Engineer: The site on TabA, a bacterial toxin-antitoxin biofilm protein, mixes acidic and amide side chains with hydrophobic patches. How can a helical minibinder of 90 residues cover the greasy parts while satisfying the polar ones?
The target sequence is: MIVDQIKNAELYACISERINKALNYIKRTDFLKMEPGKYEIDDDNIFAIVNNYETKDPAECNFETHKKYIDVQYVAKGVELMGYAPLDNQEVIAPYSEENDITFYKGEKSFTKVDEGMFAIFFPNDVHTPGAKKDNPQSVRKVVVKVKVD
The starting binder is: QSDAAQLYDAAVAVLADFPEYRRQIERRRDEPDPEKVITAIFVTLAYMNNYGATAGDFDRARLRRLLDLIKRIAKDQTAYEALARSFPLN

This is the structural model for those sequences.
Amino acid sequence: MIVDQIKNAELYACISERINKALNYIKRTDFLKMEPGKYEIDDDNIFAIVNNYETKDPAECNFETHKKYIDVQYVAKGVELMGYAPLDNQEVIAPYSEENDITFYKGEKSFTKVDEGMFAIFFPNDVHTPGAKKDNPQSVRKVVVKVKVD
Amino acid sequence: QSDAAQLYDAAVAVLADFPEYRRQIERRRDEPDPEKVITAIFVTLAYMNNYGATAGDFDRARLRRLLDLIKRIAKDQTAYEALARSFPLN
Repeated sequence: MIVDQIKNAELYACISERINKALNYIKRTDFLKMEPGKYEIDDDNIFAIVNNYETKDPAECNFETHKKYIDVQYVAKGVELMGYAPLDNQEVIAPYSEENDITFYKGEKSFTKVDEGMFAIFFPNDVHTPGAKKDNPQSVRKVVVKVKVD
Repeated sequence: QSDAAQLYDAAVAVLADFPEYRRQIERRRDEPDPEKVITAIFVTLAYMNNYGATAGDFDRARLRRLLDLIKRIAKDQTAYEALARSFPLN
């Protein structure tokens, strides 16, 4: 897991070319002027999901991993908590879904605050959940850039 | 009507206004194993919830019927309990 301010994105450019492209896309894009939806950046190798939602109680959140894509998540407006744990023999709720590239897990995770203008990178071994409220529910403009694992 | 068919019909009804997600359930139209239908329903709804869907996005009566069916039919209650937390009904 990586969590940082978007202004520090250069520190992570060396991880991979596709992650660097995802971070540069985030830096140059005004997501508040975009409609919610899916946006291709490099065919199915890199694409963005722009969404609006209200944050919810941490107890309502489901924890997940992805096998085919890395998540580069960006909070364009608002604030949320994101849950994290390293993948280590957690019980699953259901088998891996090829259709959605997702596995859901049981258990408790630590939460970290992700403010407006911050991003998080979740790799395939990062069990995570986005969208938890800090105090009261808040409206969030959220971007998830999916980066295909090489 | 079999348990799998009841689960299928209830899930399709809940997803009436979400055709892409409804199609994920419709791929299991002929699935005889109710546990496999429950798994597909859970993954679809939990995925939607992680991208912002709440109980208010669905018809309340349809969602309640679906959750009650899952609770009654599922051998393992884990999926039901997770969905009940993610989609609380008053």

Analyst: Each candidate is compared with the template, the best design so far. Every structure, and every verdict on whether binding rises, falls or holds, is computed rather than measured.

Engineer: Take V43L+Y51L. In the binder's third helix, V43 rests on target S97, while Y51 lies against target I49 and makes a backbone hydrogen bond to target N51.

Analyst: The pair is expected to hurt badly, and no reliable complex emerges. Leucine may fit poorly at either position, but the effects cannot be separated.

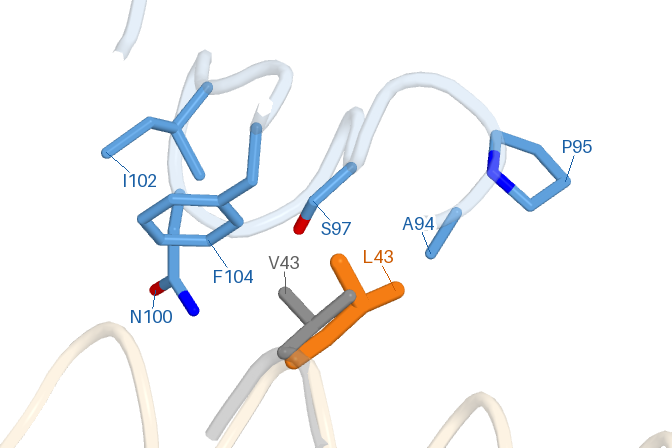
V43L near target S97, N100 and F104, with the old side chain gray, the new one orange and target residues blue. These views use one predicted model apiece and draw its polar contacts as dashes; the text goes by what most predictions agree on, which may be fewer bonds.

Engineer: What about T78F, in the fifth helix? The threonine touches target I93 and K106 and hydrogen-bonds to that lysine.

Analyst: It comes out far behind in the prediction. Phenylalanine reaches both residues but cannot make the bond. Binder Y51 and R85 gain contacts, while backbone bonds to target K56 and E60 disappear, suggesting that the ring shifts the binder.

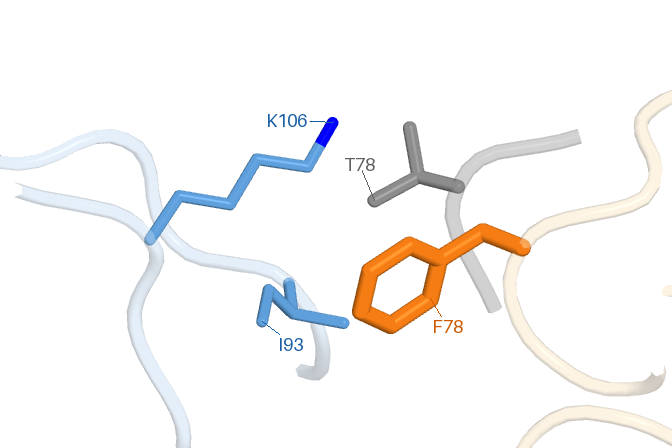
T78F beside target I93 and K106.

Engineer: And V43M+R85H? Binder V43 sits on target S97, and R85, in the fifth helix, grazes target A59 and E60.

Analyst: Predicted binding falls sharply, with no dependable pose. A longer side chain at 43 may crowd the interface, though losing a positive charge near target E60 could also matter.

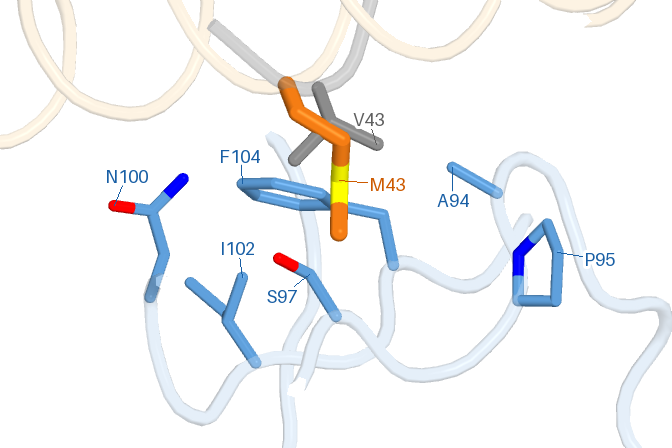
V43M among target S97, N100 and F104.

Engineer: Suppose Y51N, changing the binder tyrosine that covers target I49 and bonds through the backbone to target N51.

Analyst: That is expected to help, and it becomes the template. The backbone bond survives while the contact with I49 goes. The ring appears dispensable, and a small amide may suit this partly polar strand surface better.

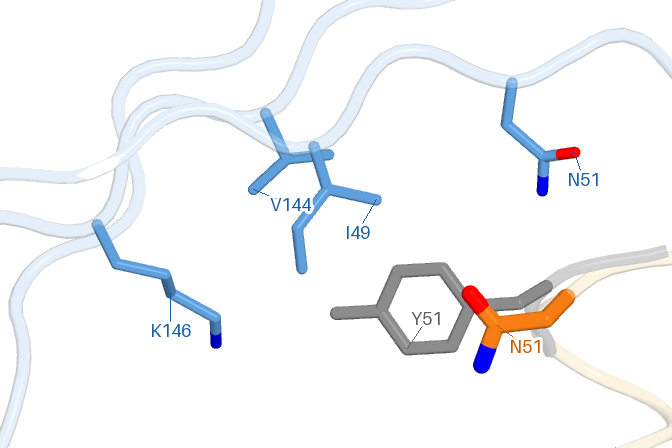
Binder Y51N near target I49, N51 and K146.

Engineer: How does T78W fare? In this template, binder T78 lies against target I93 and K106.

Analyst: The prediction puts it far behind. Tryptophan contacts target I93 and A94 but leaves K106, and binder V43 picks up target F104. With both aromatics faring poorly, position 78 probably lacks room for a ring.

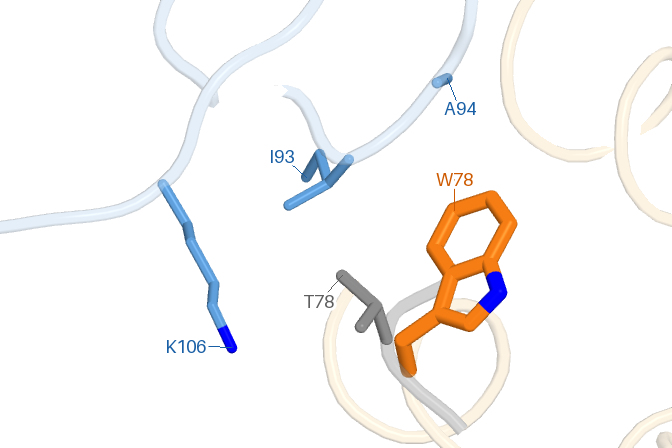
T78W with target I93, A94 and K106.

Engineer: Consider Y47K+A79K. Binder Y47, in the third helix, leans on target N100 and I102; A79, in the fifth, only brushes target I93.

Analyst: Together they come out ahead in the prediction, and both carry forward. Binder K47 hydrogen-bonds to target N100, while K79 lies along target I93 and A94 and bonds to the I93 backbone. Binder V43 also settles against target N100 and F104. Lysine offers a greasy stem with a donor at its tip, which plausibly suits both spots, but neither replacement can take sole credit.

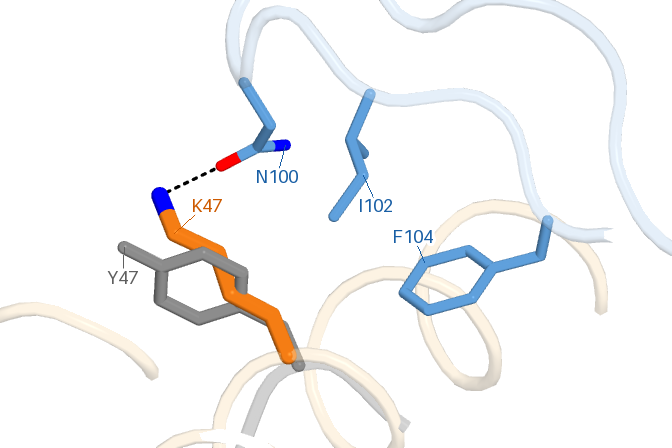
Y47K near target N100, I102 and F104.

Engineer: What happens with F42L+K47E? In the third helix, binder F42 covers target I93, A94 and F104, and K47 bonds to target N100.

Analyst: A large loss is predicted, with no convincing placement of the binder. Leucine offers less hydrophobic surface, and glutamate brings negative charge toward a region holding target E99. Either could be responsible.

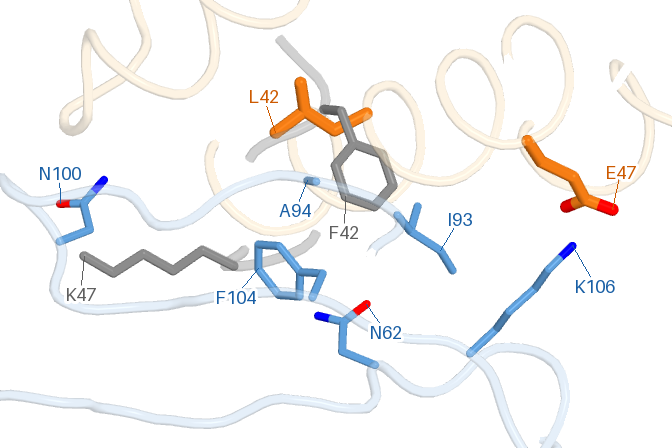
F42L+K47E with target I93, A94, N100 and F104.

Engineer: Now R27G+K79T. Binder R27, in the second helix, forms a salt bridge with target E99, and K79 holds target I93 and A94.

Analyst: This is expected to hurt. Glycine makes no lasting contact, and threonine scarcely reaches I93. The missing salt bridge and backbone bond are likely costs, and glycine may also loosen the helix.

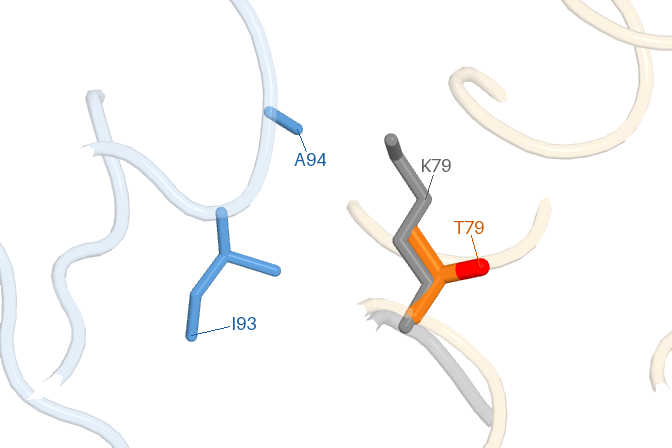
K79T beside target I93 and A94.

Engineer: And R28A+N50L? Binder R28, in the second helix, also pairs with target E99. N50, in the third, hydrogen-bonds to target E64 and the N62 backbone and touches target P130.

Analyst: The candidate lands far behind in the prediction, without a trustworthy pose. Neither new side chain can form a salt bridge or hydrogen bond, so the loss may come from both sites.

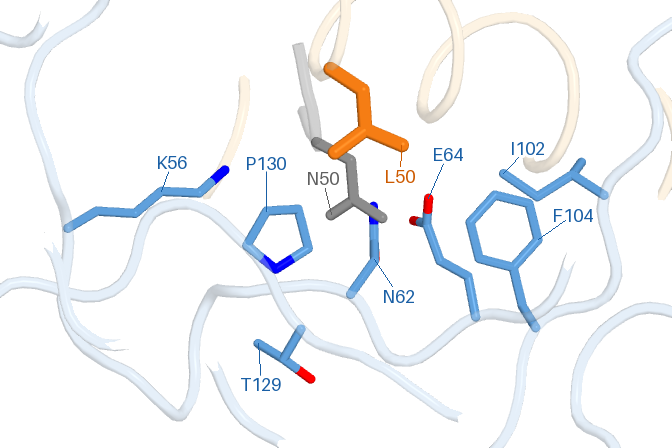
N50L among target N62, E64 and P130.

Engineer: What of R28Y+N50Y, at those same binder positions facing target E99 and the N62, E64 and P130 cluster?

Analyst: These too are expected to hurt greatly, and the binding arrangement is uncertain. Tyrosine can donate a hydrogen bond, but it lacks arginine's charge and is probably too long to stand in for asparagine.

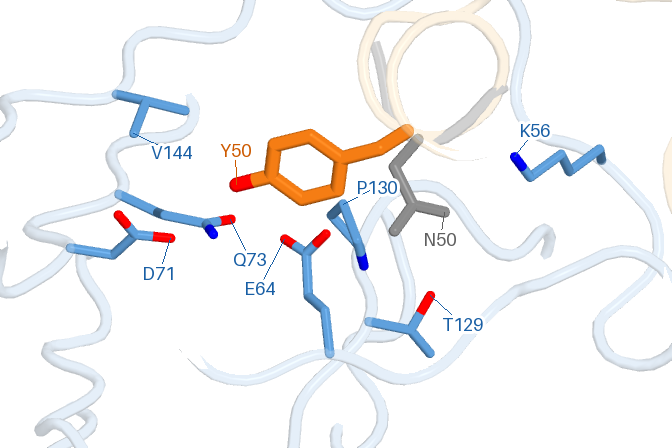
N50Y laid onto the template's pose, near target K56, E64 and P130.

Engineer: Take F42Y+A46M. Binder F42 sits on target I93, A94 and F104, and A46, one turn along, meets target N62 and F104.

Analyst: It comes out far behind in the prediction. Both new residues keep those partners, yet binder N49 loses its backbone bond to target K56, and binder N50 its bond to the target N62 backbone. The added bulk may push the helix out of position.

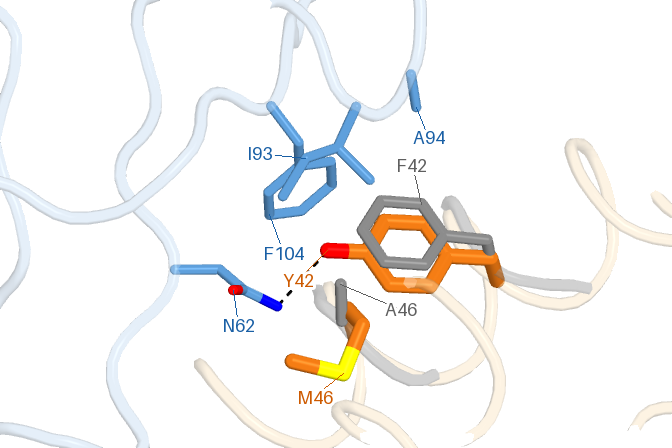
F42Y+A46M against target N62, I93, A94 and F104.

Engineer: How about N49S+A84S? Binder N49, in the third helix, makes backbone and side-chain hydrogen bonds to target K56. A84, in the fifth, has no stable partner.

Analyst: The pair is expected to help and joins the template. Binder S49 keeps the bonds to K56, showing that a shorter polar residue can serve in the model, while S84 stays clear of the target. The contacts do not explain the gain.

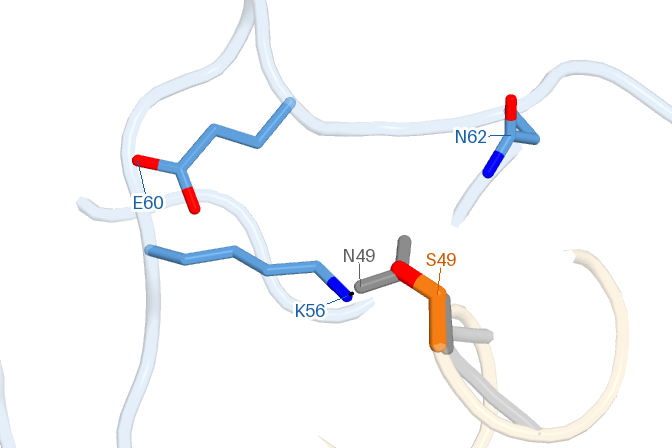
N49S near target K56, E60 and N62.

Engineer: And Q24L+K47F? Binder Q24, in the second helix, and K47 both hydrogen-bond to target N100.

Analyst: Predicted binding drops steeply. Leucine only skims target E99 and N100, and phenylalanine hardly meets target I102 and F104. Polar partners for N100 seem to be worth more than such loose hydrophobic contact.

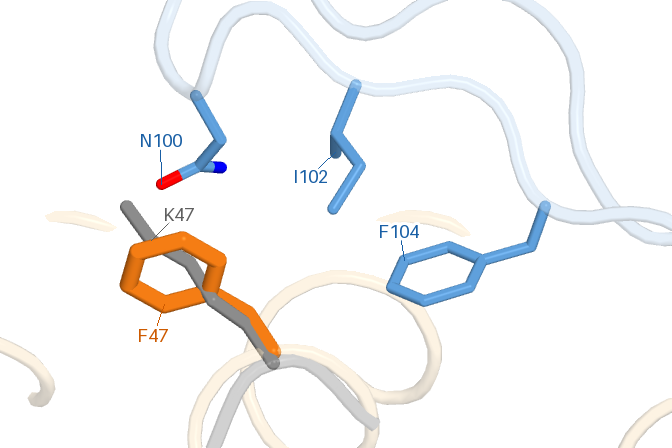
K47F near target N100, I102 and F104.

Engineer: What does N50Y do alone? The binder asparagine bonds to target E64 and the N62 backbone and nestles against target P130.

Analyst: It falls far behind in the prediction, with no settled pose. This replacement is therefore damaging even with binder R28 intact. The spot appears to need a compact polar side chain.

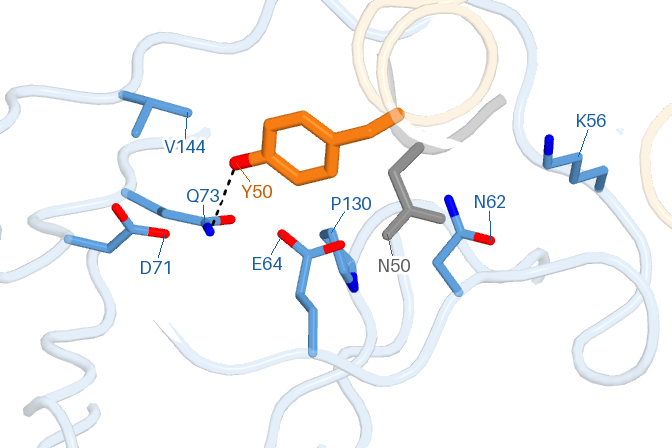
N50Y among target N62, E64 and P130.

Engineer: Consider R28K+A46H. Binder R28 bridges to target E99, and A46 lies against target N62 and F104.

Analyst: They are expected to hurt. Lysine keeps the charge but loses steady contact. Histidine retains both partners and adds a backbone bond to target N62, while binder N50 trades its bond to the N62 backbone for one to the side chain and leaves target P130. The lost bridge, crowding at 46, or both may be the cause.

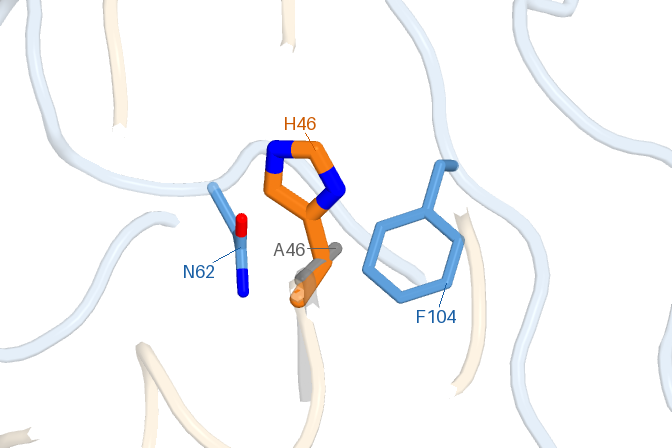
A46H beside target N62 and F104.

Engineer: What about I70M, in the binder's fourth helix, where isoleucine has no regular contact with the target?

Analyst: The prediction is about level, so the template stays. Methionine makes no contact either. Binder R27 and V43 lose some packing, apparently at little cost.

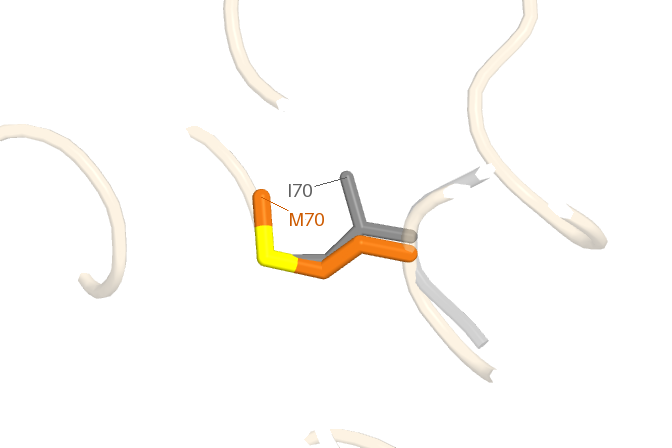
I70M, with no target residue close enough to draw.

Engineer: And Y8R? That tyrosine, in the binder's first helix, does not engage the target.

Analyst: No real change is expected, and it is not kept. Arginine also finds no partner, probably because it sits too far from the site.

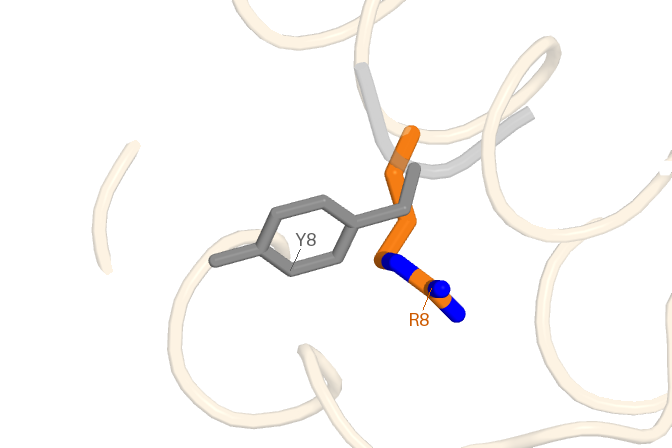
Y8R, with no target residue within drawing range.

Engineer: Take Y21Q+K36E, in the binder's second and third helices. Neither original residue touches the target consistently.

Analyst: They come out roughly even in the prediction, leaving the template as it is. Neither makes a new contact, so even a charge reversal seems tolerable away from the interface.

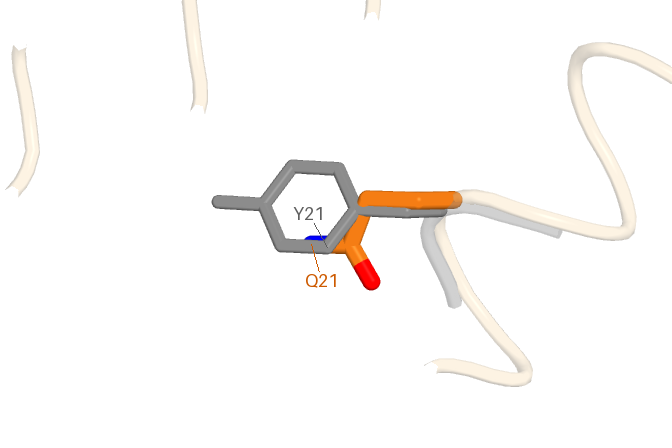
Y21Q, with no target residue near enough to show.

Engineer: How does F42E fare, at the binder ring that covers target I93, A94 and F104?

Analyst: It is expected to hurt severely, and no credible complex forms in the model. Burying a carboxylate on that hydrophobic patch would likely be costly. The earlier leucine and tyrosine candidates also fit a preference for phenylalanine, though each carried another replacement.

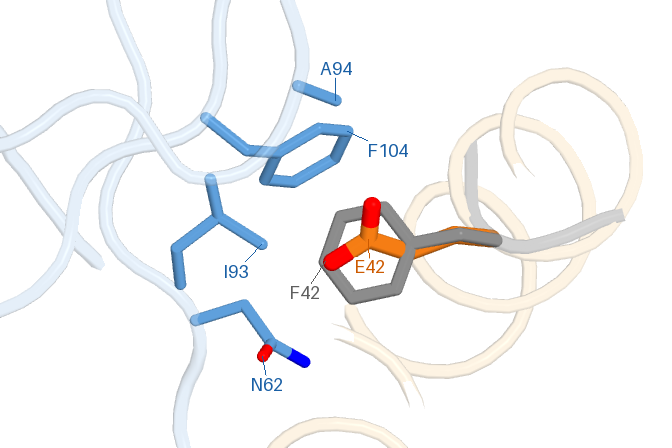
F42E laid onto the template's pose, near target I93, A94 and F104.

Engineer: Which design is best overall?

Analyst: The one carrying Y47K+N49S+Y51N+A79K+A84S. It comes out far ahead of the start in the prediction, and its interface is modelled with confidence.
Its sequence is: QSDAAQLYDAAVAVLADFPEYRRQIERRRDEPDPEKVITAIFVTLAKMSNNGATAGDFDRARLRRLLDLIKRIAKDQTKYEALSRSFPLN

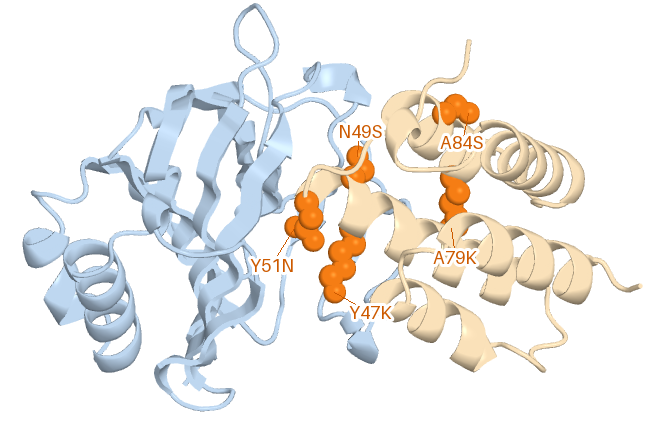
The whole final complex, with the target pale blue, the binder pale orange and side chains that differ from the start as orange spheres.

Engineer: So what does this target want from a binder?

Analyst: The predictions favor a snug hydrophobic center on the third helix: binder F42 over target I93, A94 and F104, with small V43 and A46 beside it. Along that helix they favor compact polar residues, namely binder N50 for target N62 and E64, S49 for target K56, and N51 making a backbone bond to the target's own N51.

Around this center, they favor binder R27 and R28 against target E99, and hydrogen-bonding partners for target N100 from binder Q24 and K47. On the fifth helix, a small T78 and a long K79 meet target I93, while binder S86 bonds to target E60 and N62. Many of these preferences rest on paired replacements, and S86 was never varied.

The clearest things to avoid are aromatic rings at binder 78, tyrosine at 50 and an acid at 42. Less directly, the predictions argue against enlarging 43 or 46 and against removing the partners of target E99 and N100.